# Reading a nanobody interface, one substitution at a time

The target is the UPF0102 protein CL609_01820 from Chloroflexota, or possibly one domain of it, and the binder is a nanobody (VHH). Every structure and binding outcome here comes from computation, not measurement.

Target sequence: MGFLQKHELGRWGEQTANDFLAQQGVKILAKNYRSRYGEIDLIGWDGDSLVFFEVKTRQSLHFGSPDQAVAGDKIKHIINTALIYISTYYHQEPLWRIDIISINRNPKSNSYDVQWIKNAAA

Starting design: EVQLVESGGGLVQPGRSLTLSCAASGFTISGILMGWYRQAPGKQRELVAAILLRYRVIADSVKGRFTISRDNAKNSIYLQMNSLRPEDTALYYCARPGNPQLGREPVWGQGTQVTVSS

Residues are numbered sequentially along each chain, not by an antibody scheme.

The starting design sits across a target helix and neighboring loops. Its CDR2 residues L52, Y55 and V57, with framework L47, cover the helix from K76 to S87, and binder Y37 hydrogen-bonds to the backbone of target S87. At the target's R36–Y37 loop, the backbone of binder I58 hydrogen-bonds to the tyrosine, while binder D60 and K63 lie against the arginine. CDR3 residues P97 to Q101 follow the target's H91–L95 stretch, where L33 of CDR1 also meets E93.

Each candidate is made from and compared with the current lead, the best design so far.

## P97H

What happens when histidine replaces P97 in CDR3? Predicted affinity rises, and P97H is carried forward. The proline rests against target E93, whereas the histidine contacts target S87 and H91 and hydrogen-bonds to the backbone of Y90. Binder W108 also comes to rest on target H91. A polar ring that can both pack and donate a hydrogen bond seems to suit this junction of helix and loop.

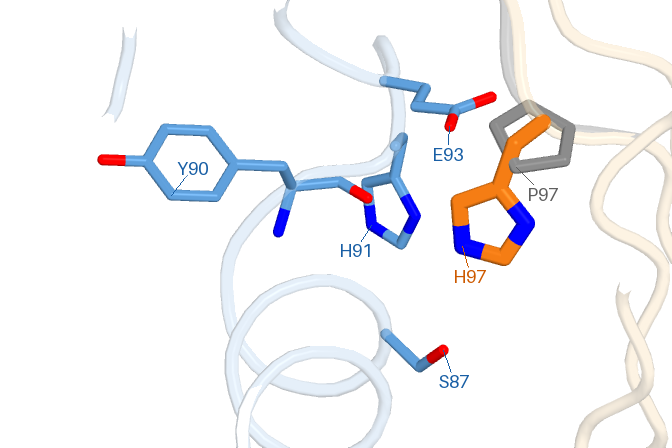
P97H with target S87, Y90, H91 and E93, showing the old side chain in gray, the new one in orange and target residues in blue. Only one of the repeated predictions is pictured each time, with dashes for its possible hydrogen bonds; the text follows the consensus of the predictions, so the two can differ.

## N99F

How does phenylalanine fare in place of N99 in CDR3? It is predicted to weaken binding greatly. In the current lead, the asparagine only grazes target Q92 and E93. The candidate cannot be placed reliably on the target, so any cause is an inference, but a bulky ring may crowd the closely paired loops.

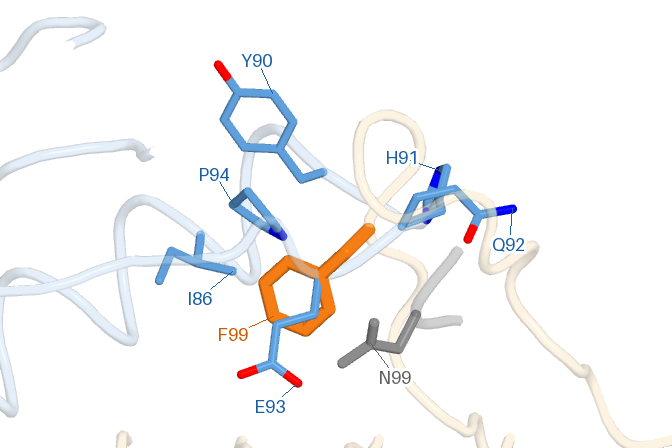
N99F laid onto the current lead's pose, beside target I86 and Y90 to P94.

## V57W

What does tryptophan do at V57 in CDR2? Predicted affinity falls sharply. The valine nestles among target Y37, N80, L83 and I84, and no dependable binding arrangement emerges with tryptophan. The space between loop and helix is probably too small for an indole ring.

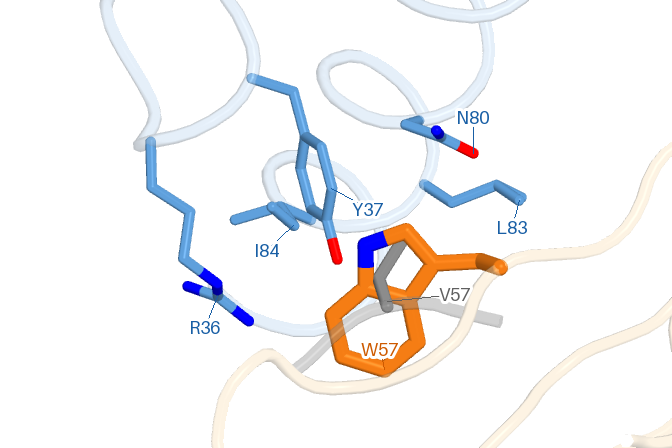
V57W among target R36, Y37, N80, L83 and I84.

## H97T

Can threonine stand in for the binder's H97? This candidate is a far poorer predicted binder, so histidine stays. H97 touches target S87 and H91 and bonds to the Y90 backbone, while the threonine design has no trustworthy pose. Threonine can also donate a hydrogen bond, but it may be too short to reach the same partners.

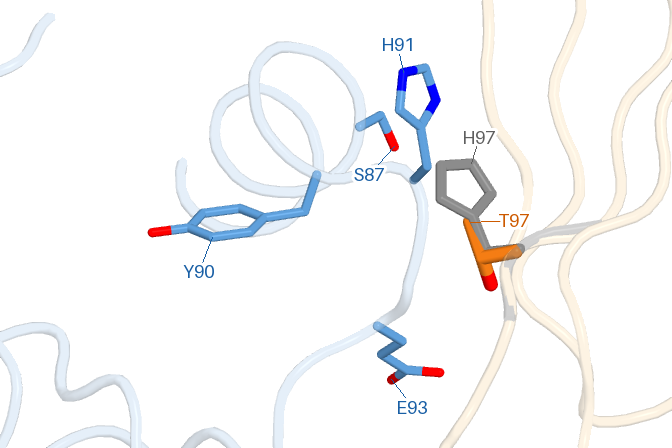
H97T near target S87, Y90, H91 and E93.

## Y55T

What if Y55 in CDR2 becomes threonine? The substitution is expected to hurt badly. The tyrosine lies on I79 and L83 of the target helix, and without it the binder's placement is uncertain. A small polar side chain probably cannot cover this hydrophobic patch as a ring does.

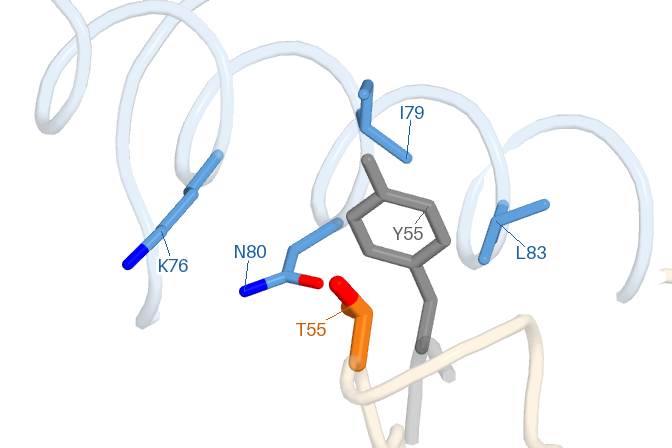
Y55T beside target K76, I79, N80 and L83.

## G98D

How does the design respond to aspartate at G98 in CDR3? The change is computed to be strongly unfavorable. The glycine forms backbone-to-backbone hydrogen bonds with target H91 and E93, whereas the candidate yields no convincing complex. Such close pairing may depend on glycine's lack of a side chain, and a negative charge near E93 could add repulsion.

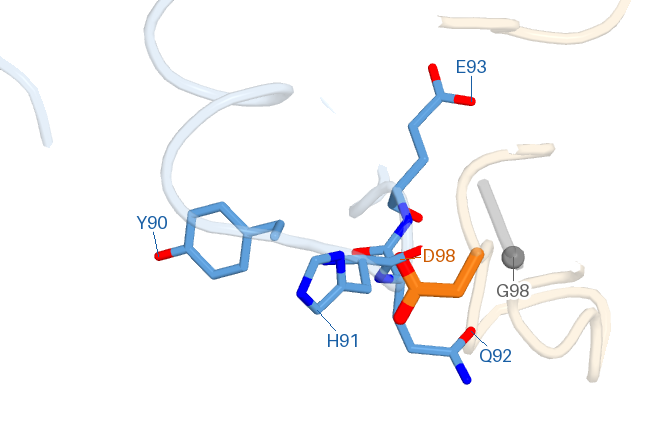
G98D superimposed on the current lead's pose, with target Y90, H91, Q92 and E93.

## N99G

What follows when the binder's N99 becomes glycine? Predicted affinity falls a long way, and asparagine stays. The candidate has no reliable pose, and the asparagine's faint contact with target Q92 and E93 does not explain so large a loss. Since phenylalanine also fares badly, the position may need a modest side chain that steadies CDR3 without crowding it.

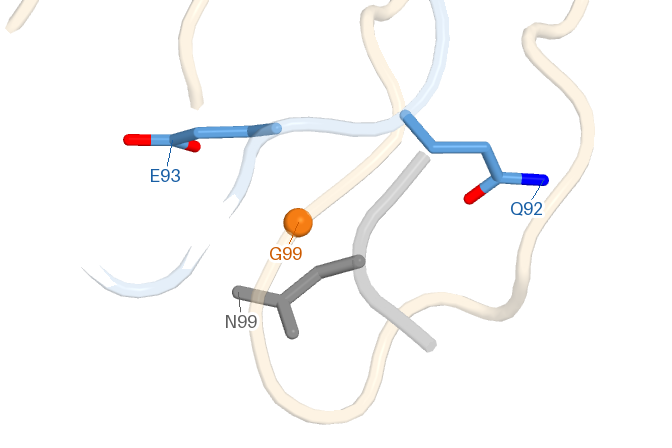
N99G laid onto the current lead's pose, next to target Q92 and E93.

## L33S

What is the effect of serine at L33 in CDR1? It makes a much poorer predicted binder. The leucine leans on target E93, while the serine design finds no well-defined position on the target. Leucine's bulk may fill space beside the glutamate or support the binder's own loops, which serine is too small to do.

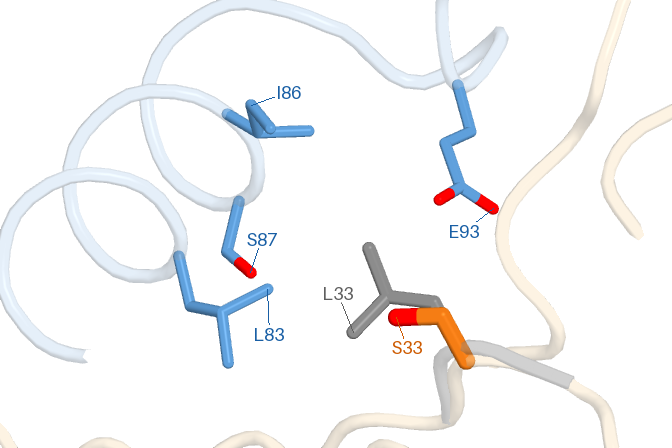
L33S overlaid on the current lead's pose, with target L83, I86, S87 and E93.

## R104E

Does swapping R104 in CDR3 for glutamate matter? The charge reversal is predicted to weaken binding severely. The arginine only brushes target Q92, and the candidate's pose is uncertain, so the contacts offer no explanation. An acidic residue might disturb the shape of CDR3 or be unwelcome near the target loop carrying E93.

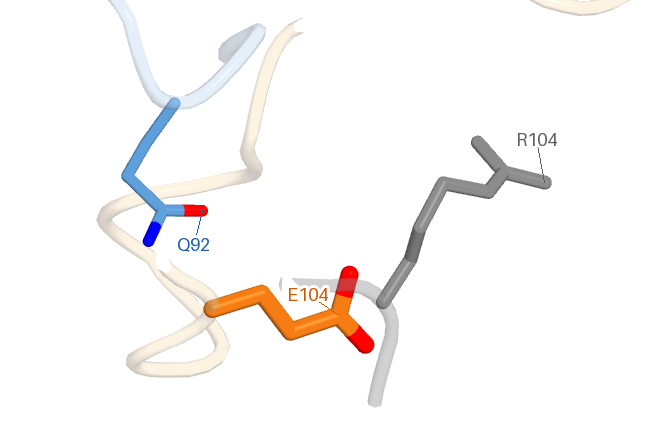
R104E placed on the current lead's pose, near target Q92.

## A50I

How does isoleucine compare with A50 in CDR2? Predicted affinity falls steeply. The alanine just reaches target S87, and no credible complex is modelled with isoleucine. Light contact need not mean spare room, and a larger, branched side chain may push the helix away or displace binder neighbors.

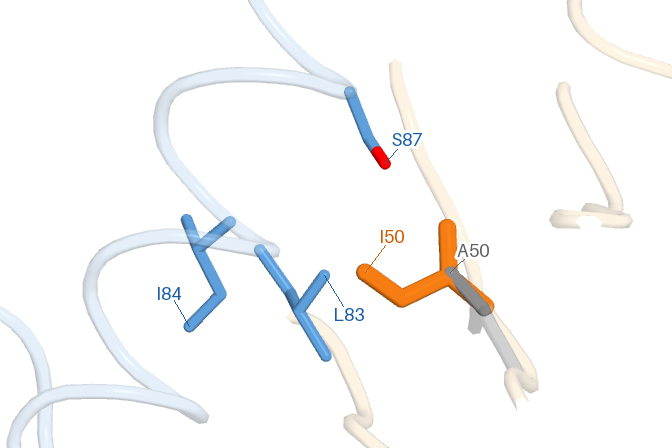
A50I facing target L83, I84 and S87.

## P106T

What comes of threonine at P106 in CDR3? Predicted affinity is essentially unchanged, and the current lead keeps its proline. Packing against target Q92 gives way to a hydrogen bond with the backbone of target H91. The old and new interactions appear to be worth about the same.

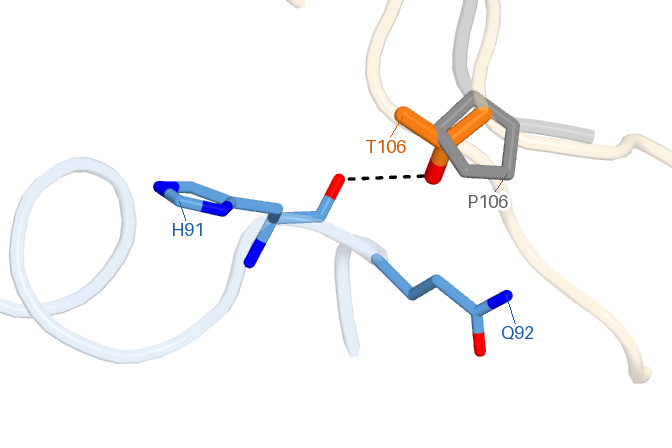
P106T alongside target H91 and Q92.

## P100V

What if valine takes the place of P100 in CDR3? This is predicted to strengthen binding, and the candidate becomes the current lead. Valine keeps the contact with target Q92 and adds a backbone-to-backbone hydrogen bond with target E93. Elsewhere, binder L47 gains contact with target I84. Proline has no backbone NH to donate, so replacing it plausibly lets the loops pair more fully.

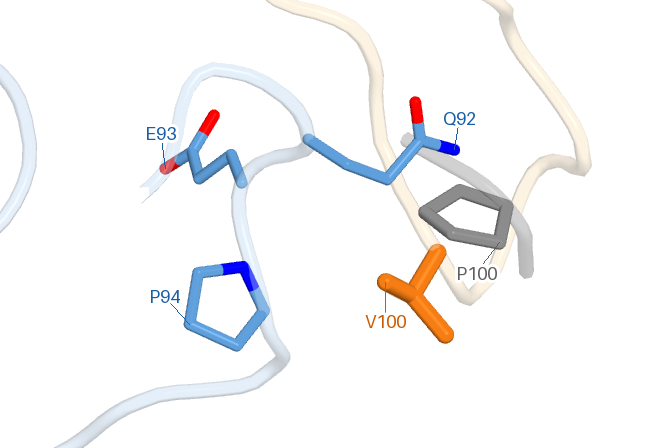
P100V with target Q92, E93 and P94.

## V57I

Does isoleucine behave like valine at binder position 57? It gives a poorer predicted binder, so valine stays. Both touch target Y37, N80, L83 and I84. The backbone of binder R56 gains a hydrogen bond to target Y37, but binder L33 loses contact with target E93, and binder L47 with target I84. Together with the tryptophan result, this suggests a snug site where even an extra methyl group shifts the binder.

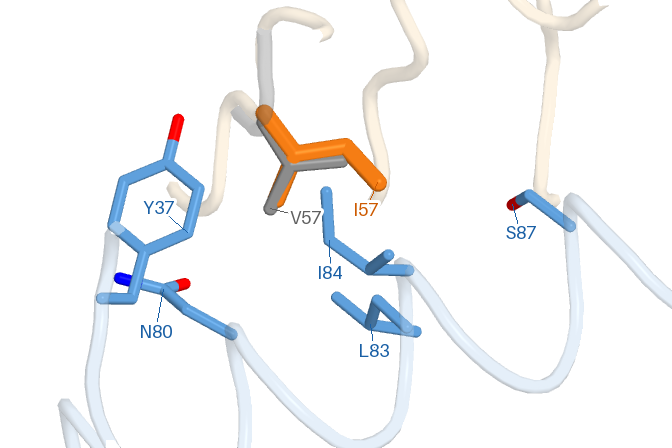
V57I amid target Y37, N80, L83, I84 and S87.

## N99S

How does serine fare at the binder's N99? The substitution is computed to be favorable and joins the current lead. Where asparagine hardly meets target Q92 and E93, S99 makes a backbone hydrogen bond to Q92. Serine may be small enough to let the main chain settle close, while avoiding both glycine's floppiness and phenylalanine's bulk.

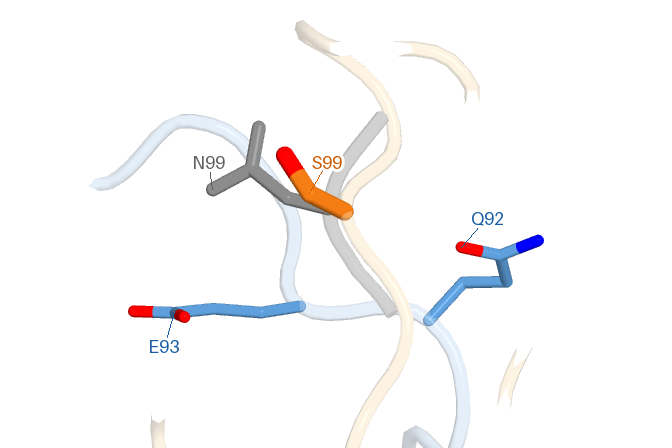
N99S next to target Q92 and E93.

## I58D

What happens when I58 in CDR2 becomes aspartate? Predicted affinity rises, and I58D is kept. Isoleucine offers only a backbone hydrogen bond to target Y37. Aspartate retains it, adds a further hydrogen bond to that tyrosine, and lies against target R36 in a salt bridge. Binder D60 also gains a hydrogen bond to the R36 backbone. The benefit likely comes from giving this positively charged loop a complementary side chain.

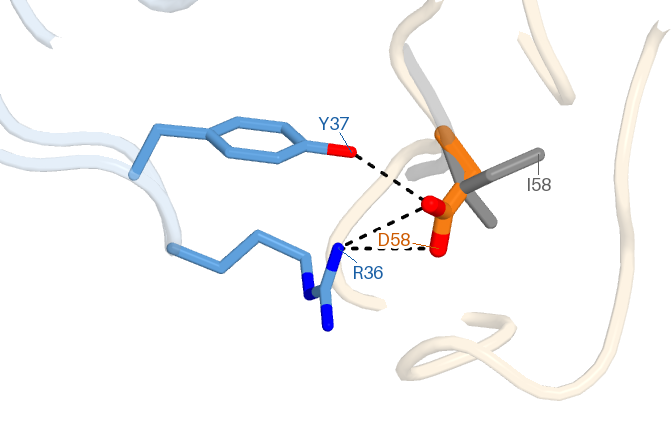
I58D beside target R36 and Y37.

## Y55F

What does phenylalanine do in place of binder Y55? Predicted affinity holds about level, and tyrosine is retained. Either ring rests on target I79 and L83. Set beside the large loss with threonine, this suggests that the ring does the work and the hydroxyl adds little.

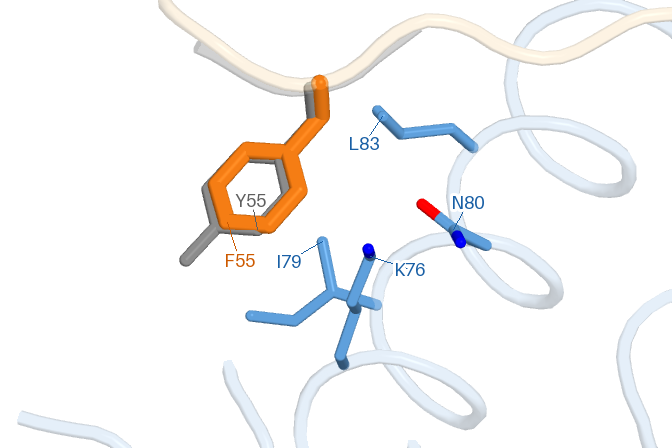
Y55F with target K76, I79, N80 and L83.

## L52R

How does arginine compare with L52 in CDR2? It is computed to be roughly neutral, so leucine stays. Arginine preserves the contact with target L83, reaches target W96 and E93, and forms a salt bridge with the latter. Meanwhile, binder Y37 loses its packing against target H91. That loss, or the cost of taking a charged group out of water, may cancel the gains.

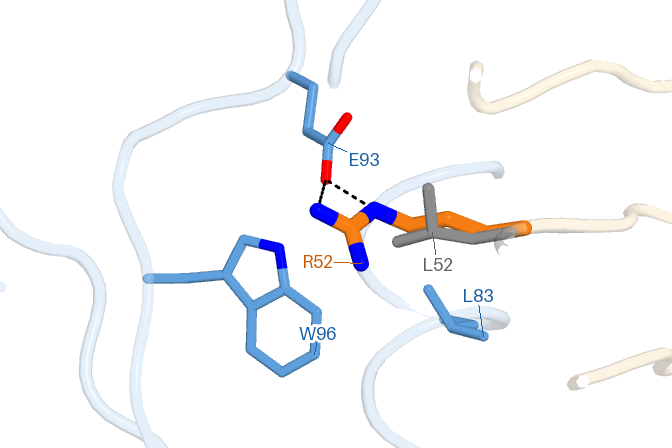
L52R near target L83, E93 and W96.

## The resulting design

The best design carries P97H, P100V, N99S and I58D. It is a far better predicted binder than the start, and its interface is modelled with confidence.

Final sequence: EVQLVESGGGLVQPGRSLTLSCAASGFTISGILMGWYRQAPGKQRELVAAILLRYRVDADSVKGRFTISRDNAKNSIYLQMNSLRPEDTALYYCARHGSVQLGREPVWGQGTQVTVSS

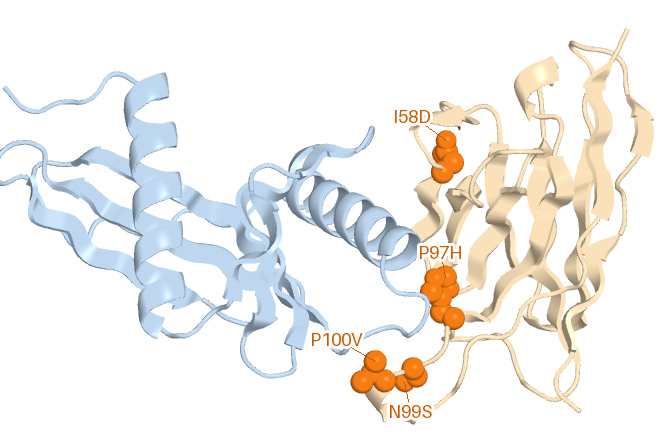
The whole final complex, with the target in pale blue, the binder in pale orange and side chains that differ from the start as orange spheres.

## What does this target want from a binder?

Along the target's H91–P94 stretch, the predictions favor a CDR3 that binds closely through its backbone, with glycine at 98, a small serine at 99 and valine rather than proline at 100. Histidine at 97 suits the junction of target S87 and H91.

On the helix, they favor hydrophobic side chains of fitting size: an aromatic ring at binder position 55 over target I79 and L83, and a compact valine at 57, accompanied by binder L47 and L52. At the target's R36–Y37 loop, they favor aspartate at binder position 58, with D60 alongside.

The predictions argue against extra bulk at binder positions 50 and 57, small polar replacements at 33, 55 and 97, aspartate at 98, glutamate at 104, and either glycine or a large ring at 99. They also favor caution with lightly touching residues, which can be very sensitive, and judging any new hydrogen bond or salt bridge together with the packing it displaces.